Side-chain substitutions in a minibinder against a MarR family regulator

The target was a MarR family winged helix-turn-helix transcriptional regulator from Bacillaceae.

Target sequence: MIKLIRSLGLHQPGQTPCGQPISISEAHTIMEIQLRGEVTQFNLTQILNLKKSTVSRLVQQLEKKEWVNRETSPKDQRMKILRLSEKGEKVAQRLDTSRIEKFNSILANIPENRHKEVIVGLELLIHAITSTNE

Starting binder sequence: MSSVIRSIKWGIILGKSKKEIYKELEKNYGDSDKEKLLRDAIEFVRSAKNPYDLFDALQVFLFVLKYLSEN

This is the structural model for those sequences.
């Protein structure tokens, strides 16, 4: 209990659970790479909608933190392939846990006896939205 | 489609300030892009495949509506 309270009180907003700071761009990039398994650096510029120079700097920052590994394609030296490192995978897992914790913390503002109602409502809304696309 | 809207999601999840997230919005959406911003937020809702993703998308959508109402 006390360690948990101190941990929450000692972390600045936007930090990982391990205490390393993470920017919006860094979190977004890590999760996009995790989603795809690997990406080319060119594809990352399109995914993030950022200039090539900005993405290059961002990738250098992620490499310095040892969250992303960059390799040159065997077929094309101009093609840089990005994958999460072992440390980067752990950061991605913590970010995913954080979004679940955020969901649950907001749900906690609703009486417990209505939580199932909220979940069912969200599932119904998803169904309605996907049916409209047809 | 650009995934800029997902960057706003991460701003919210990470607990970044409203001012900091507004900077991200202003960087990617100018005054002439307000309709595009709304369309991107709606498409983000439509892309949700589970309750957690939908909840994220709805938070972003509400945030975008608030932003547009103030600007």

All structures and outcomes here come from computed predictions, and none was measured.

The first step, E20G, deserves a look because it impaired predicted binding. Glu20, in the binder's second helix, had rested against target Ile24, whereas glycine kept no steady contact. Losing that packing, or placing a flexible residue within a helix, may have been the cost. The starting design remained the baseline, the best design so far.

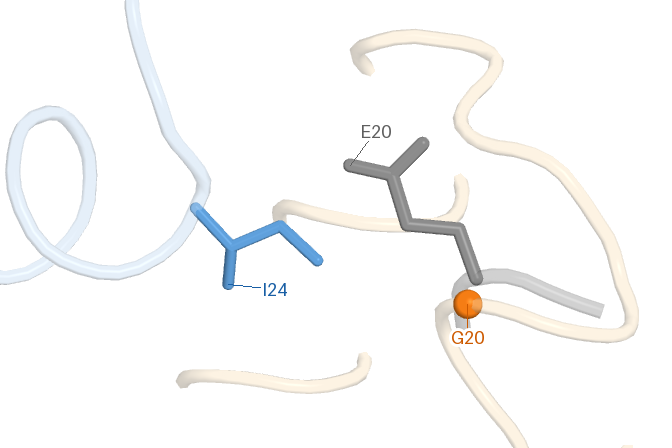
E20G beside target Ile24, with the old side chain in gray, the new one in orange and target residues in blue. Throughout, dashed lines are the polar contacts of just the one model drawn; the text goes by what most predictions agree on, which may be fewer bonds.

With W10Y, L14Y and Y52H introduced, predicted affinity fell sharply. In the binder's first helix, Trp10 had lain against target Ala27, His28, Met31 and Leu95, and Leu14 against target Ile22. Tyr52, in its fourth helix, had met target Ile100 and Phe103. The variant could not be placed reliably on the target. More polar side chains may have suited these largely nonpolar surfaces poorly, but no single substitution could be blamed.

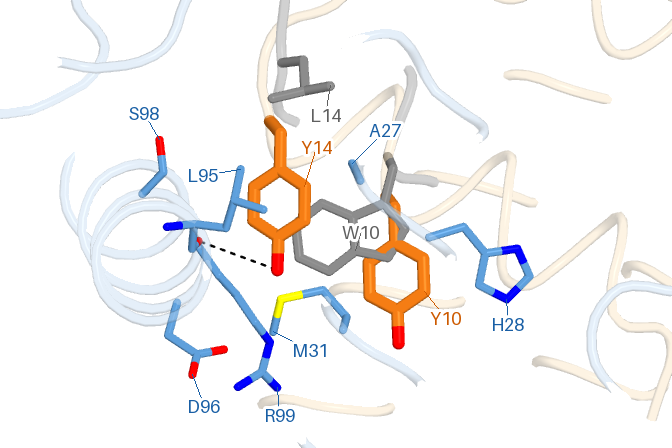
L14Y and W10Y with target residues including Ala27, His28, Met31 and Leu95.

Together, I12T, L14I, D53I and L58F made modelled binding weaker. Binder Thr12 formed a backbone hydrogen bond to target Lys102, Ile14 added target Ile24 and Ala27 to its packing, and Phe58 settled against target Leu8, Leu122 and Leu125. However, binder Ile53 could not keep the aspartate's salt bridge to target Arg99. The binder also shifted, and its Ser3 and Ser7 lost contacts with target His28. The added packing apparently did not repay these losses.

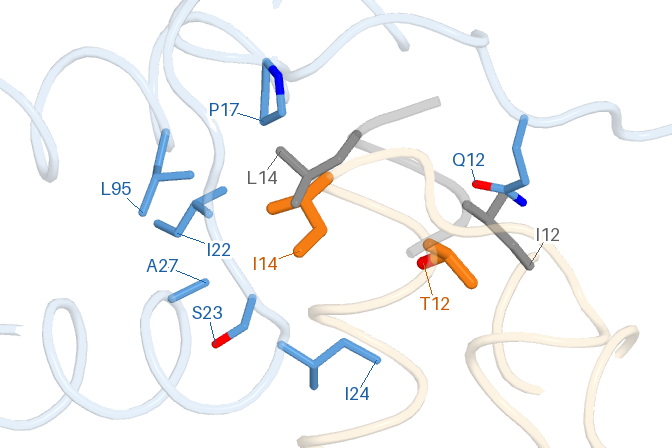
L14I and I12T with target residues including Ile22, Ile24 and Ala27.

The predicted outcome for R6K, compared with the baseline, was a wash. Arg6, in the binder's first helix, had formed a salt bridge with target Glu32 while sitting near the like charge of target Arg36. Lysine kept the bridge, avoided that close approach and leaned on target His28. Either positive side chain seemed adequate, and the substitution was not kept.

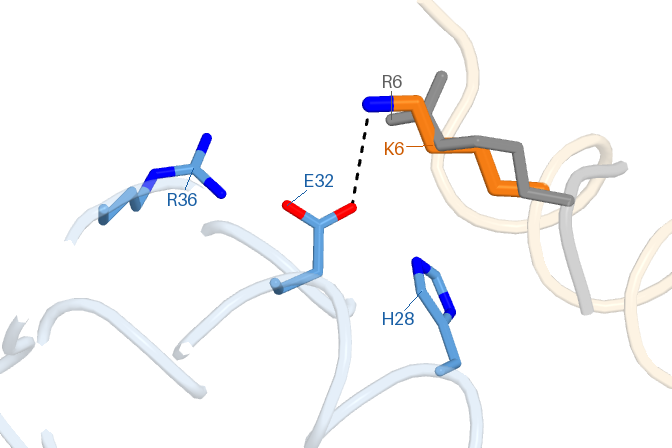
R6K with target His28, Glu32 and Arg36.

The combination of S7N, L14E and E20D merits attention because it severely impaired predicted binding. The original binder residues had contacted target His28, Ile22 and Ile24, respectively, and the variant had no dependable bound arrangement. A charge at position 14, facing a nonpolar patch, was a plausible cause, although the other substitutions may have contributed.

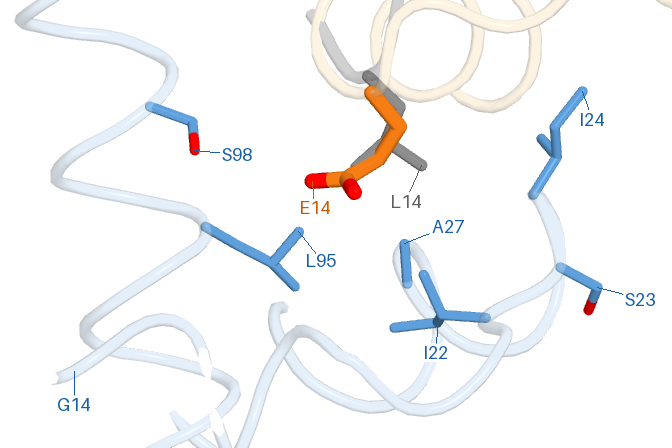
L14E with target residues including Ile22, Ile24 and Ala27.

With S2Q, S3V, S7Y and A48V introduced, computed affinity held steady. Binder position 2 stayed clear of the target. Binder Val3 traded the serine's hydrogen bonds to target His28 and Ile47 for packing on target Leu48, while binder Tyr7 lay against target Ile24 instead of His28. Val48, in a binder loop, reached target Ile126. Gains in packing may have offset the lost polar contacts, and the baseline stood.

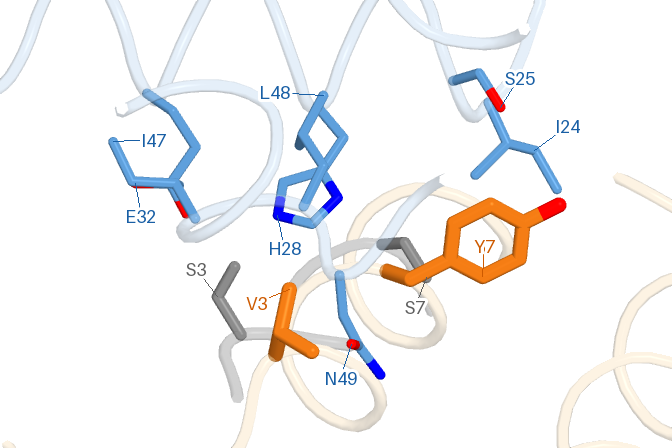
S3V and S7Y with target residues including Ile24, His28, Ile47 and Leu48.

S7F made predicted binding much stronger. Where the small serine had touched target His28, the phenyl ring spread over target Ile24 and Ser25. Binder Leu14 also gained packing on target Ile24, and binder Ser3 moved from target His28 and Ile47 to Leu48. Covering the nonpolar side chain of target Ile24 probably explained much of the gain. Having come alone, this substitution could take the credit, and it entered the baseline.

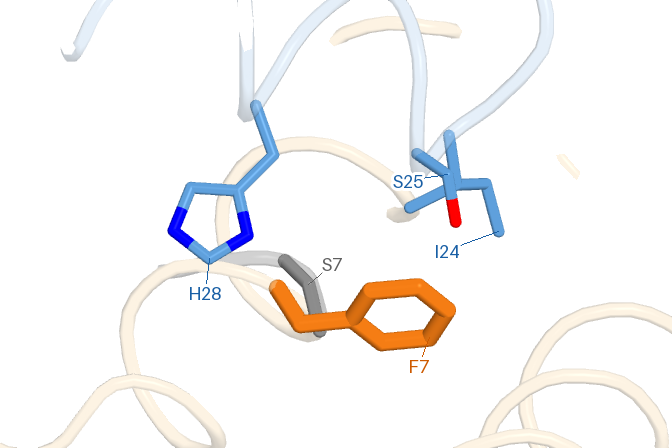
S7F with target Ile24, Ser25 and His28.

Against this new baseline, the predicted outcome for F7Y, R46Y, D56E and L58G was a large loss. Binder Tyr7 still covered target Ile24 and Ser25, and Glu56 kept the salt bridge to target Arg99. Tyr46, in the binder's third helix, held target Ile129 but not Asn133, and Gly58 gave up a marginal contact with target Leu122. Binder Asn28 lost its hydrogen bond to target Ser25. These modest changes hardly explained so large a drop, though glycine may have destabilized the fourth helix.

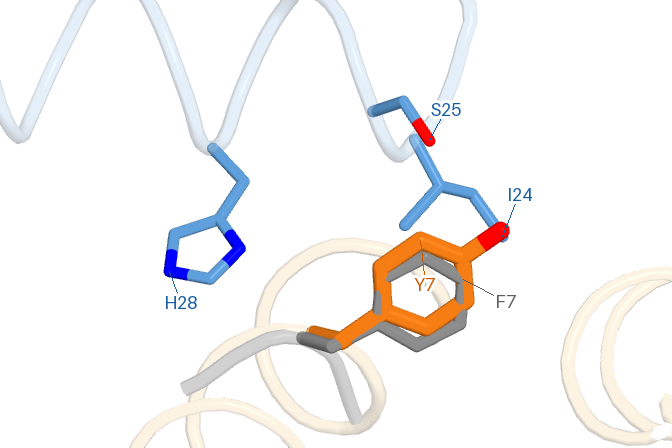
F7Y with target Ile24, Ser25 and His28.

The set F7Y, L14N and N28V is instructive because it impaired modelled binding. Binder Tyr7 retained the phenylalanine's partners. Binder Leu14 had packed against target Ile24 and Ala27, with a backbone hydrogen bond to target Gly14, and asparagine replaced these with a hydrogen bond to the backbone of target Ile22. Val28, in the binder's second helix, still touched target Leu50 but could not bond to target Ser25. Both exchanges plausibly mismatched side chain and surface.

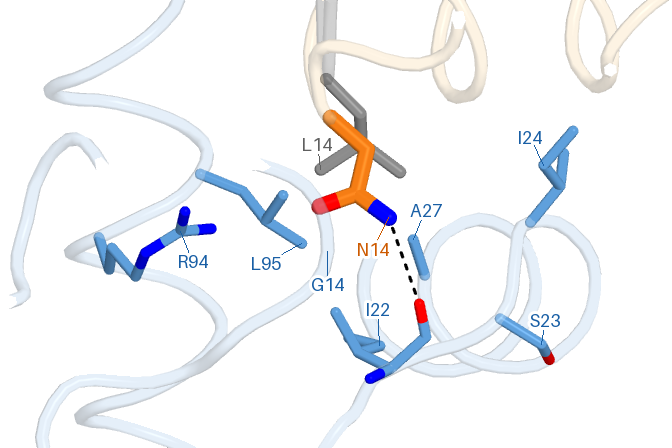
L14N with target residues including Gly14, Ile22, Ile24 and Ala27.

With F7Y, A48D and F55Y introduced, predicted affinity fell steeply. The binder's new tyrosines kept the old partners, target Ile24 and Ser25 for position 7 and target Phe103 and Ile106 for position 55. Binder Asp48 lost the alanine's slight contact with target Ile126 and Thr130, and binder Pro51 left target Leu122. Adding hydroxyls and a charge near nonpolar surfaces may have been costly. F7Y had now appeared in several losses, but never alone, so its own effect remained uncertain.

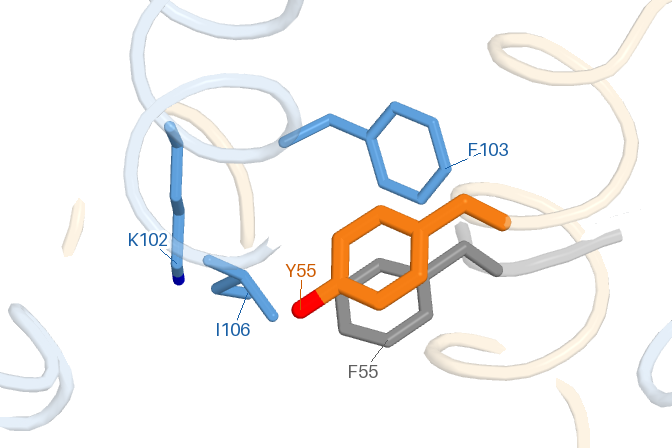
F55Y with target Lys102, Phe103 and Ile106.

I13Y, I21S, E24D and F55M made computed binding much weaker. Ile13, in the binder's first helix, had rested on target Ser98 and Arg99, whereas tyrosine met Arg99 and Lys102. The shorter binder Ser21 and Asp24 no longer brushed target Ile24. Binder Met55 preserved packing on target Phe103 and Ile106, while binder Ser3 returned from target Leu48 to His28. The first two helices may have seated less well, though no substitution was isolated.

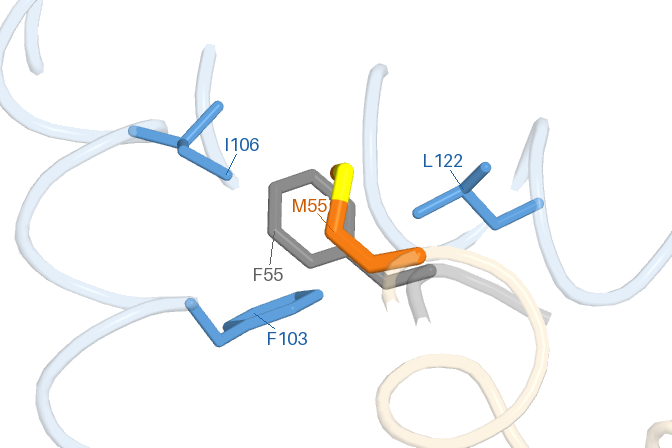
F55M with target Phe103, Ile106 and Leu122.

For R46T, the predicted outcome relative to the baseline was neither gain nor loss. Binder Arg46 had lain against target Ile129 and Asn133, and threonine kept only Ile129. The long, charged side chain therefore seemed dispensable here. The baseline retained arginine.

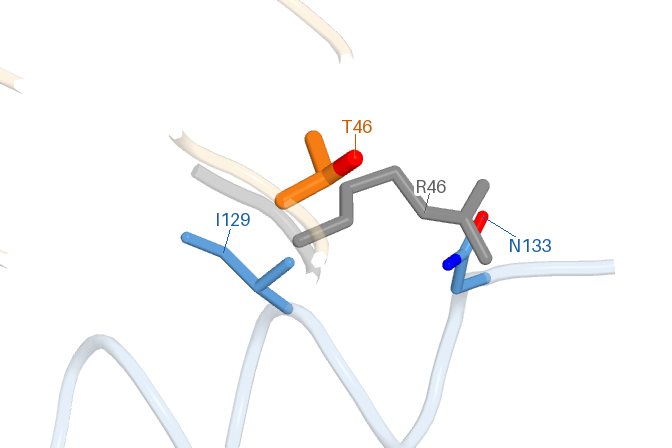
R46T with target Ile129 and Asn133.

R6K, Y52M and F55L repay study because together they improved predicted binding. Binder Lys6 maintained the salt bridge to target Glu32. Binder Tyr52 had been touching only target Phe103, whereas the flexible methionine reached Arg99 and Ile100 as well. Binder Leu55 kept target Phe103 and exchanged Ile106 for Leu122. Since R6K had been neutral earlier, a better fit of the fourth helix was the likelier explanation, although the contributions could not be separated. All three joined the baseline.

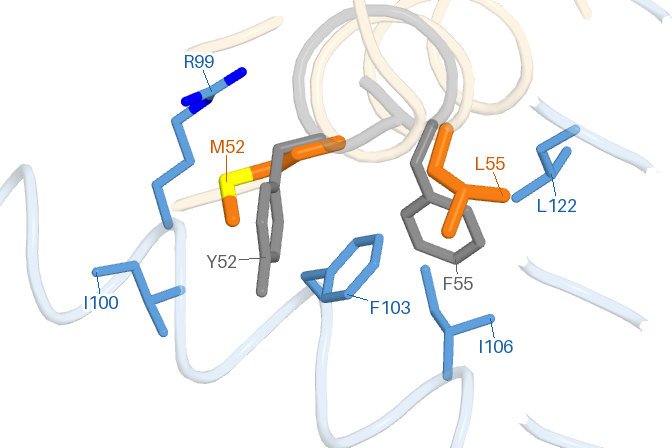
F55L and Y52M with target Arg99, Ile100, Phe103, Ile106 and Leu122.

With S3A, N28D, S32L and Q59E introduced, modelled affinity rose. Binder Ala3 still packed on target Leu48, without the serine's hydrogen bond. Binder Asp28 kept the bond to target Ser25 but left Leu50, and loop position 32 made no steady contact before or after. In the binder's fourth helix, Gln59 had only grazed target Lys102 and Ile106, whereas glutamate formed a salt bridge with Lys102. That pairing may have helped, as may new contacts between binder Glu24 and target Ile24. All four substitutions were carried forward.

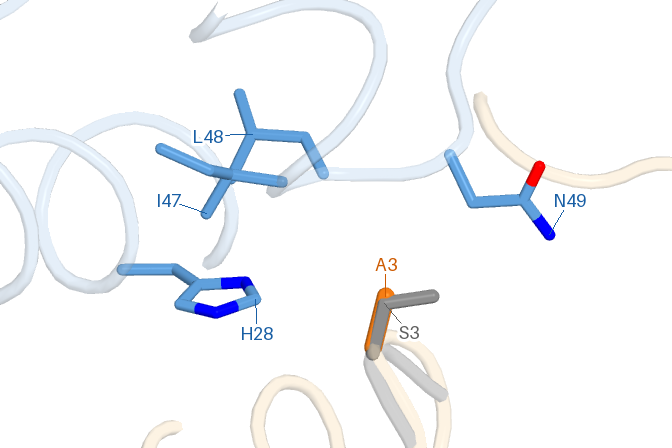
S3A with target His28, Ile47, Leu48 and Asn49.

Y29W, A48Y, M52Q and D53E made predicted binding far weaker. Binder Trp29 stayed on target Leu50 but moved its hydrogen bond from the backbone of target Leu48 to that of Asn49. Binder Tyr48, despite its bulk, only skimmed the target. Binder Gln52 bonded to the backbone of target Arg99 but lost Ile100, and binder Glu53 failed to keep the salt bridge to Arg99. These losses suggested that both nonpolar coverage and the placement of charge mattered.

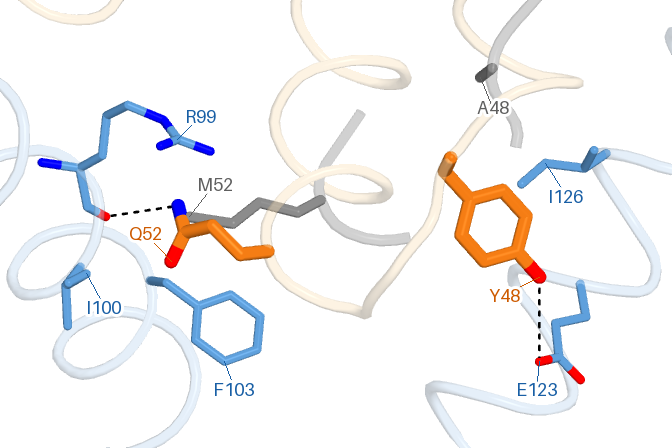
M52Q and A48Y with target Arg99, Ile100, Phe103, Glu123 and Ile126.

Compared with the baseline, the predicted outcome for G11V, E24I, K49R and E59K was a heavy loss. Binder Gly11 and Lys49 had made only glancing contact with target Ile24 and Ile126, respectively. Binder Glu24 had packed on target Ile24 and bonded to its backbone, and Glu59 had paired with target Lys102. No credible complex emerged for the variant. Charge reversal at position 59, crowding by valine and the lost hydrogen bond were all possible causes.

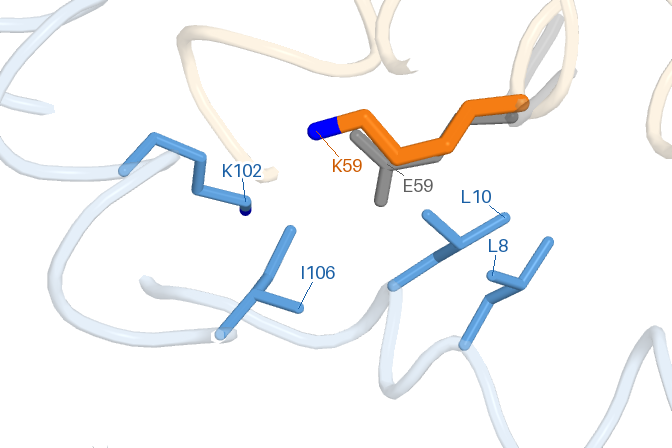
E59K with target Leu8, Leu10, Lys102 and Ile106.

The best design overall carried S3A, R6K, S7F, N28D, S32L, Y52M, F55L and Q59E. It was predicted to bind far better than the starting design, with a confidently modelled interface.

Final binder sequence: MSAVIKFIKWGIILGKSKKEIYKELEKDYGDLDKEKLLRDAIEFVRSAKNPMDLLDALEVFLFVLKYLSEN

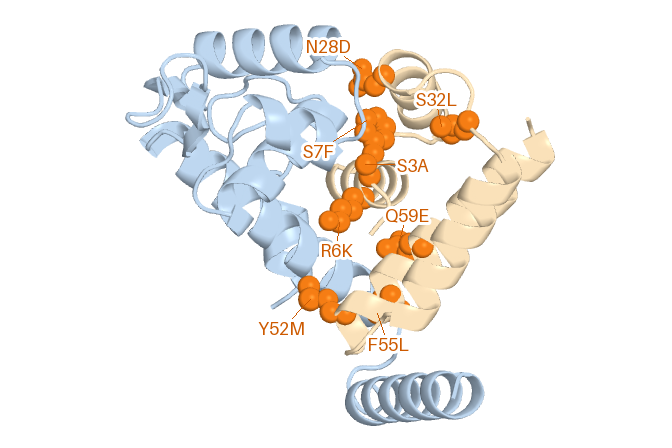
The final complex, with the target in pale blue, the binder in pale orange and side chains differing from the start as orange spheres.

The predictions favored nonpolar coverage of two target regions. Around target Ile24, the clearest preference was for phenylalanine at binder position 7, accompanied by Leu14 and by Trp10 against target His28, Met31 and Leu95. Around target Phe103 and Leu122, they favored binder Met52 and Leu55, beside the retained Pro51 and Leu54.

The favored polar contacts were a positive residue at binder position 6 for target Glu32, aspartates at 53 and 56 for target Arg99, and glutamate at 59 for target Lys102. Binder Glu24, Asp28 and Tyr29 supplied hydrogen bonds to target Ile24, Ser25 and Leu48.

The predictions disfavored glycine at binder position 20, and combinations that replaced Leu14 or Asp53, put histidine or glutamine at 52, or placed lysine opposite target Lys102. Most of these cautions rested on grouped substitutions, so they were less certain than the preference for Phe7 over serine.